# Reshaping a minibinder for a cyanobacterial substrate-binding protein

An arginine sits in a loop of this target, a cyanobacterial substrate-binding protein of the PhnD/SsuA/transferrin family. The starting design, an 85-residue minibinder, reached it with an N-terminal loop and laid two helices against the neighboring surface. All the structures and binding effects described here were computed, and none was measured.

Target sequence: MKRRNFLWYSLLLITGCTTATSKFNNNNPTSARPEKLRFAVTDAKELKDLERDYEPFRAVLEEILDIEVEFFPVENYFAATPAMLSGQLDLVWSGASEYLVLSARAKAVPIVGITRPEYYTVIAVRADSGIESVADLKGKTIDVRKEGSTASHLGAIELLMNAGLDPKVDIKTIASKDYSLNPLKTGEADAWSRTSYRYEQALEQEGASEREYPLIARGKPLPSDVLVVSDRLDSKFVEELRSRLLENQDKLTQAILSVATLAFRFQGTQLVPASDTDYDTIREVYRAIGQDDYL

Starting binder: SDDSLNDDVLDEEEELEMMEFMTRRILRRARAAGYISPQQYRVVTTKLDHLKEEGVDEARALMDDFAEVFADVPPISDADAAALQ

Each variant carried substitutions in the binder and was compared with the reference, the best design up to that point.

## Ser4Leu and Glu15Asn

Ser4, in the binder's N-terminal loop, hydrogen-bonded to target Asp43 and, through its backbone, to Lys146. Glu15, in the first helix, lay against target Thr261 and formed a salt bridge with Arg265. The variant was predicted to bind far more weakly, and no reliable pose emerged. Losing either the small hydroxyl side chain or the negative charge could have been responsible.

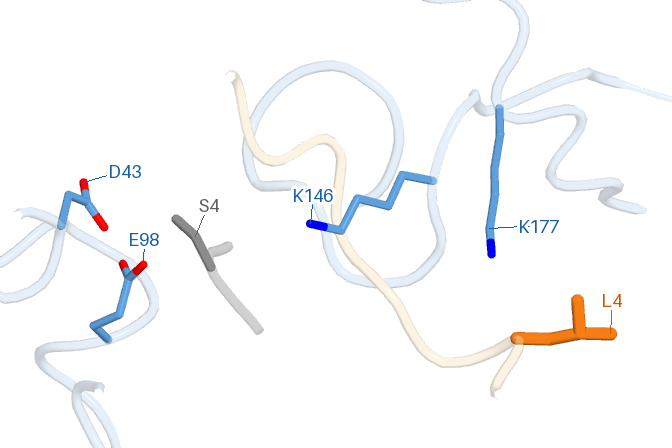
Ser4Leu overlaid on the reference pose near target Asp43, Glu98 and Lys146, with the old side chain gray, the new one orange and target residues blue. Throughout, dashed lines are the polar contacts of just the one model drawn; a bond that most other predictions lack is treated as absent in the text.

## Asp7Thr

The binder's Asp7 paired with target Arg145 and hydrogen-bonded to Tyr119, Ser152 and the backbone of Thr150, Ala151 and Ser152. Threonine was predicted to destabilize the complex, leaving the binder's placement uncertain. A neutral hydroxyl probably could not replace a carboxylate in this nest of hydrogen-bond donors.

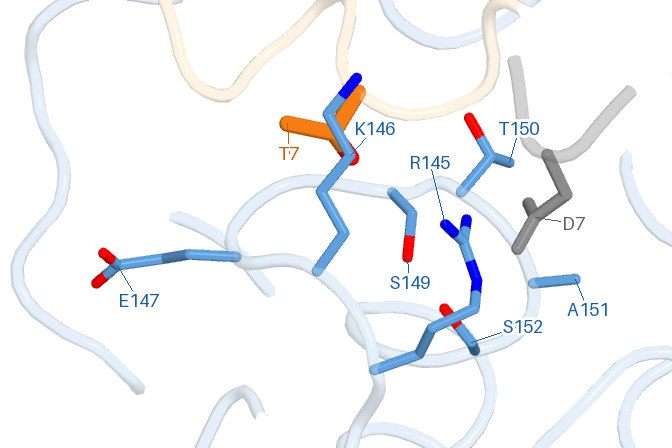
Asp7Thr overlaid on the reference pose, with target Arg145, Thr150, Ala151 and Ser152.

## Met18Gly and Glu68Asn

Met18, in the first helix, nestled among target Tyr197, Arg198, Gln201 and Phe264, while Glu68, in the third, rested on target Ser258. Much weaker binding was predicted, with no dependable pose. Glycine removes the side chain and tends to loosen helices, making it the likelier cause, though it was not tested alone.

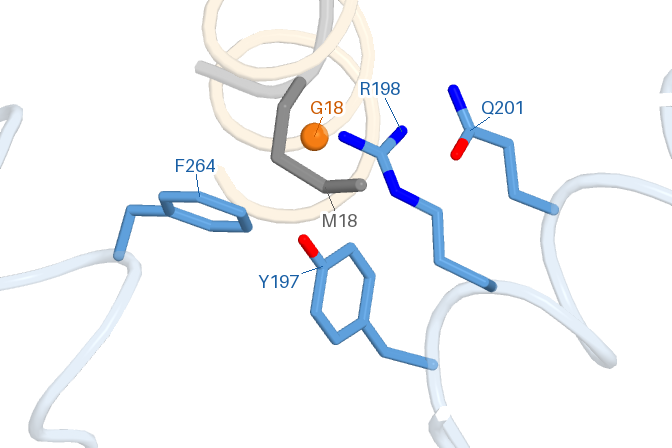
Met18Gly beside target Tyr197, Arg198, Gln201 and Phe264.

## Met19Leu and Asp72Glu

The binder's Met19 covered target Ala260, Thr261 and Phe264, and its loop residue Asp72 grazed target Gln254. Predicted binding was essentially unchanged, so the reference stayed. Leu19 kept the Ala260 and Phe264 contacts, while Glu72 found no lasting partner. This patch apparently accepted another hydrophobic side chain of similar size.

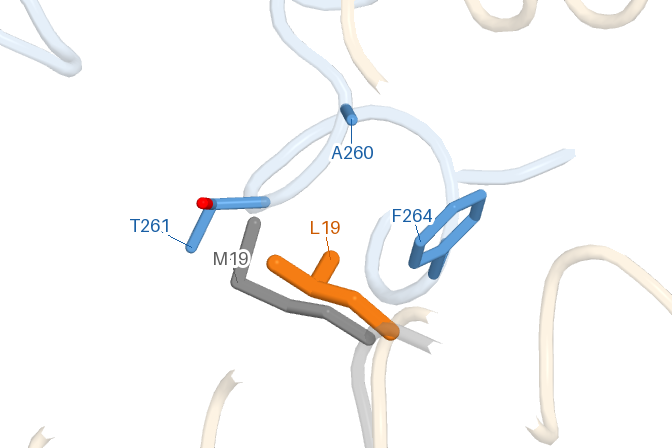
Met19Leu beside target Ala260, Thr261 and Phe264.

## Leu5Tyr and Glu15Asp

Leu5 fitted against target Tyr77, Ser97, Glu98 and Gly148, its backbone hydrogen-bonding to Glu98 and Thr150. Glu15 held the salt bridge to target Arg265. The pair was predicted to destabilize the complex severely, and the binder had no convincing position. Tyrosine may have been too bulky for the pocket, or aspartate too short for the bridge.

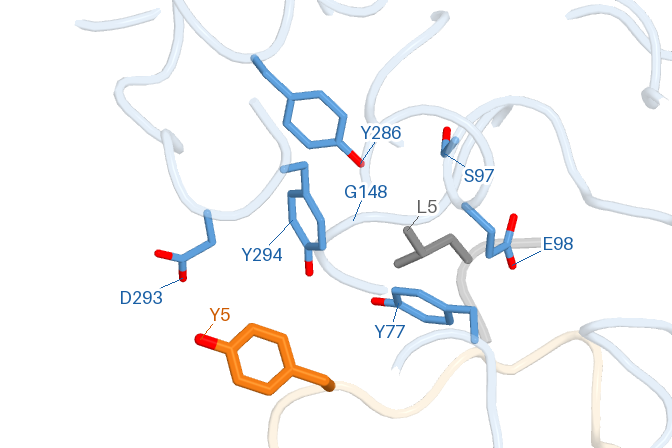
Leu5Tyr overlaid on the reference pose, with target Tyr77, Ser97, Glu98 and Gly148.

## Glu17His

Glu17, in the first helix, only brushed target Gln201 and Gln205. The variant was predicted to bind about as tightly as the reference and was not kept. His17 still skimmed Gln201, suggesting a peripheral position. Elsewhere, binder Glu14 gained a salt bridge to target Arg198, and binder Asp3 lost its hydrogen bond to target Asn76.

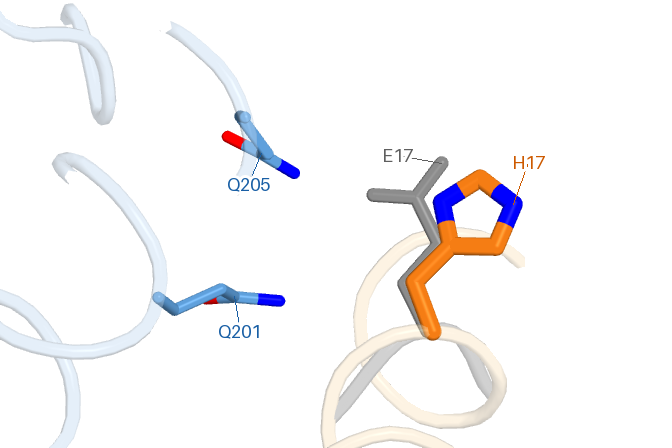
Glu17His near target Gln201 and Gln205.

## Ser1Asp and Thr23Ala

Neither Ser1, at the binder's tip, nor Thr23, in its first helix, had a persistent target contact. This variant was predicted to bind more tightly and became the reference. Asp1 lightly touched target Lys45, and Ala23 still had no steady partner. Charge attraction or alanine's preference for helices may have helped, but the contacts offered little explanation.

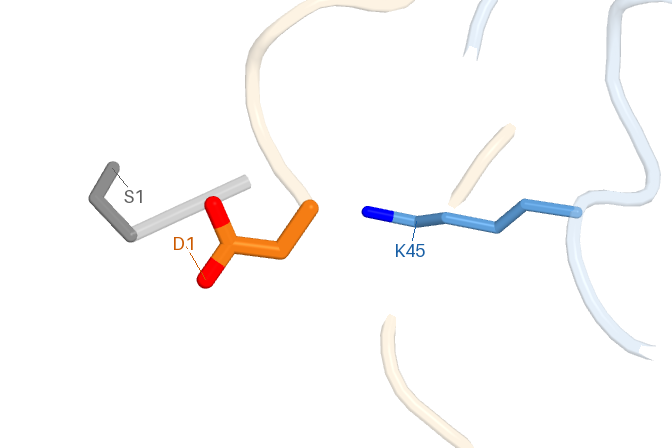
Ser1Asp near target Lys45, with the old binder overlaid on the new pose.

## Asp7Trp

In the new reference, Asp7 retained its salt bridge to target Arg145 and its web of hydrogen bonds. With tryptophan, the binder was predicted to bind more weakly. The pose shifted, Trp7 merely grazed target Arg265, and binder residues 2 to 4 lost hydrogen bonds. The large, uncharged ring seemed unable to use a pocket suited to a carboxylate.

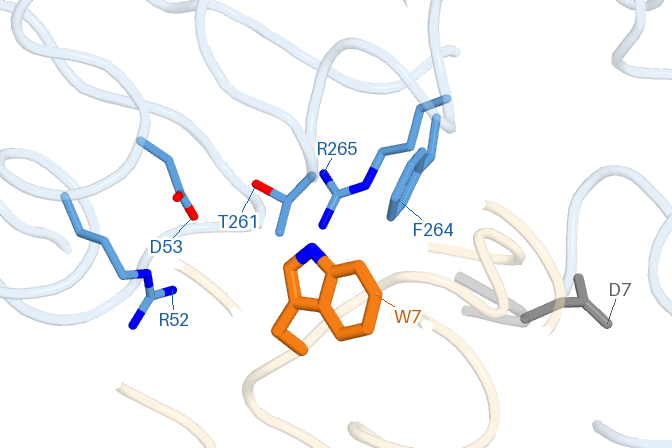
Asp7Trp near target Thr261, Phe264 and Arg265, with the old binder overlaid on the new pose.

## Asp1Ser and Glu68Gln

The binder's Asp1 lay lightly against target Lys45, and Glu68 against target Ser258. These substitutions were predicted to leave the complex about as stable, and neither was carried forward. The restored Ser1 made a backbone hydrogen bond to target Lys146, while Gln68 brushed target Gln254. Neither negative charge appeared essential.

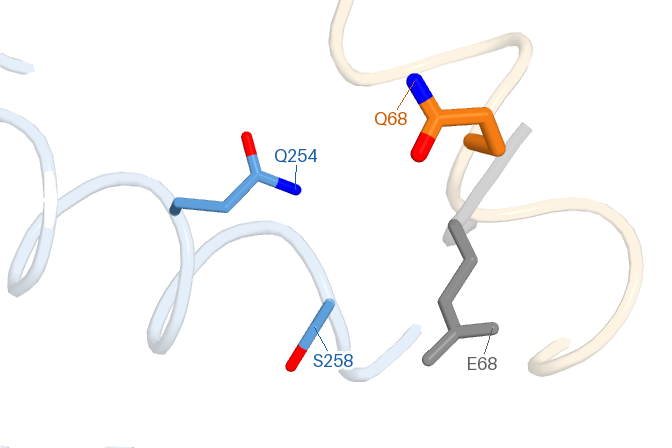
Glu68Gln near target Gln254 and Ser258.

## Ser4Gln

The binder's Ser4 was still hydrogen-bonded to target Asp43 and Lys146. Glutamine was predicted to destabilize the complex. Gln4 made no lasting contact, the pose moved, and binder Asp2, Asp3 and Leu5 each lost a hydrogen bond. Since glutamine is also polar, its greater size was the more plausible problem.

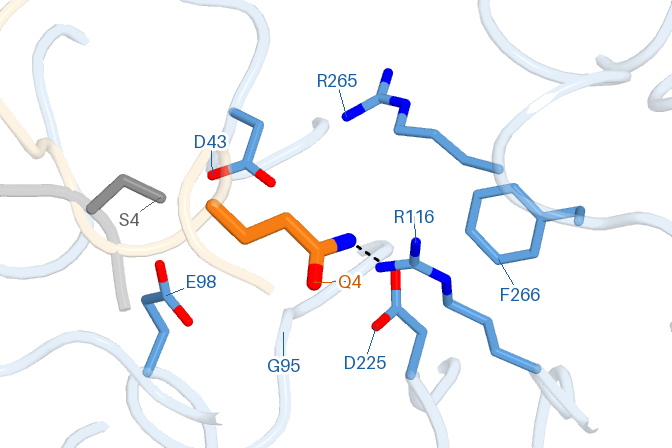
Ser4Gln near target Asp43, Glu98 and Arg116, with the old binder overlaid on the new pose.

## Ser4His and Asp7Asn

Ser4 linked the loop to target Asp43 and Lys146, and Asp7 tied it to target Arg145 and the surrounding donors. Weaker binding was predicted for this variant. In its displaced pose, His4 had no steady partner and Asn7 only skimmed target Asp43, Lys146 and Gly148. Asparagine keeps aspartate's shape without its charge, but the bulkier histidine could equally have disrupted the loop.

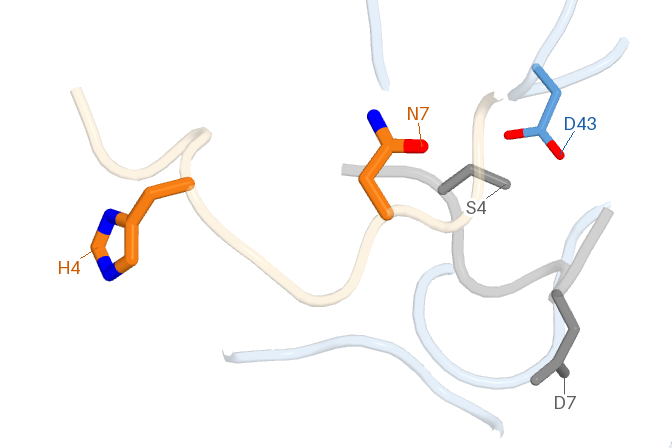
Asp7Asn and Ser4His near target Asp43, with the old binder overlaid on the new pose.

## Glu12Leu and Ala71Pro

Glu12, in the first helix, grazed target Arg52, and Ala71, in the third, sat against target Leu257. Together the substitutions were predicted to destabilize the complex. Leu12 had no persistent contact, Pro71 only brushed target Ser258, and binder Glu15 lost its bridge to target Arg265. Proline may have distorted the helix, although its effect could not be separated from leucine's.

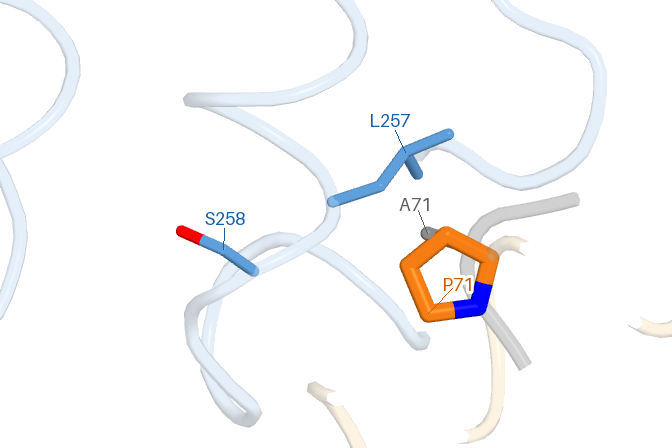
Ala71Pro beside target Leu257 and Ser258.

## Ser4Asn and Met19Lys

Ser4 bonded to target Asp43 and Lys146, while Met19 lay across target Ala260, Thr261 and Phe264. The variant was predicted to bind much more weakly and yielded no trustworthy pose. Asparagine may have crowded the loop, and lysine would have brought a charge to a largely nonpolar patch.

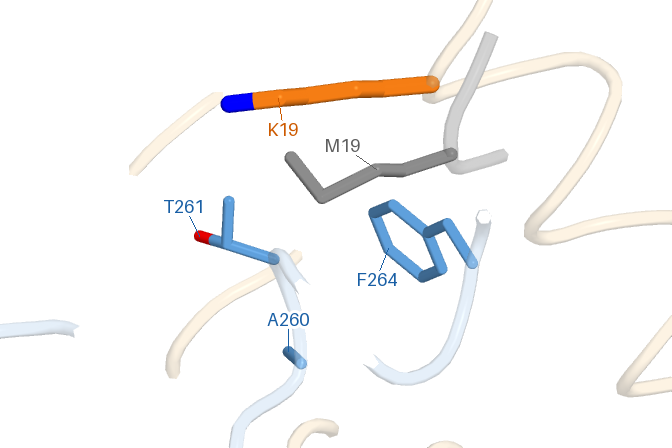
Met19Lys beside target Ala260, Thr261 and Phe264.

## Pro75His

Pro75, in the loop after the binder's third helix, rested on target Gly268. Histidine was predicted to stabilize the complex greatly, and the variant became the reference. His75 kept that contact and also reached target Glu118 and Gln267, so its polar ring probably fitted this surface more fully. Farther away, binder Asp3 gained a salt bridge to target Lys45, while binder Ser4 lost its hydrogen bond to target Asp43.

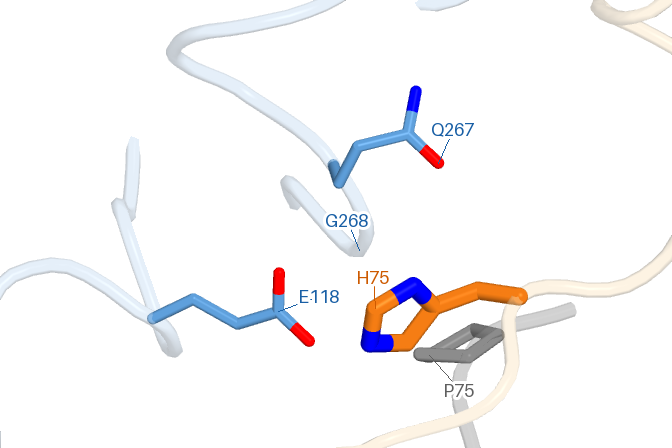
Pro75His beside target Glu118, Gln267 and Gly268.

## What this target wants from a binder

The best design carried Ser1Asp, Thr23Ala and Pro75His. It was predicted to bind far more tightly than the starting design, with a confidently modelled interface.

Final binder: DDDSLNDDVLDEEEELEMMEFMARRILRRARAAGYISPQQYRVVTTKLDHLKEEGVDEARALMDDFAEVFADVPHISDADAAALQ

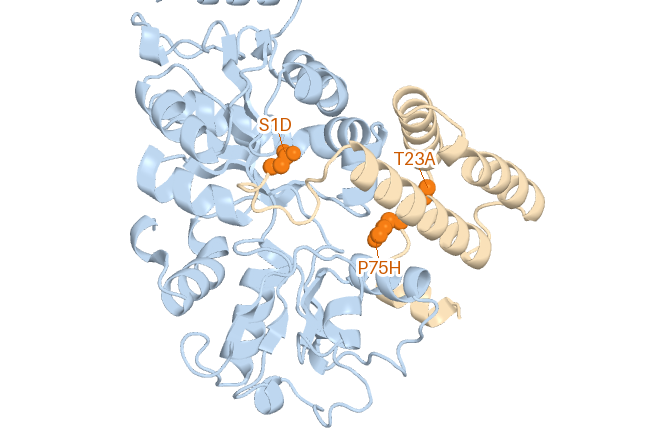
The final complex, with the target pale blue, the binder pale orange and side chains that differ from the start as orange spheres.

The predictions favored preserving the binder's N-terminal loop. Position 7 called for aspartate, facing target Arg145 and the backbone of residues 150 to 152. Position 4 favored serine, perhaps for its small size, since the best design did without its Asp43 hydrogen bond. Every variant with a larger residue there fared worse.

With less certainty, because they were changed only in pairs, the predictions favored binder Leu5 near target Tyr77, Glu15 opposite target Arg265, and hydrophobic side chains at 18 and 19 against target Tyr197 and Phe264, respectively. Binder positions 1, 17, 68 and 72 looked more forgiving. At 75, histidine was clearly preferred to proline beside target Glu118 and Gln267.

The modelling argued against removing the carboxylate at binder position 7 or adding bulk at 4. More tentatively, it disfavored tyrosine at 5, glycine at 18, lysine at 19 and proline at 71.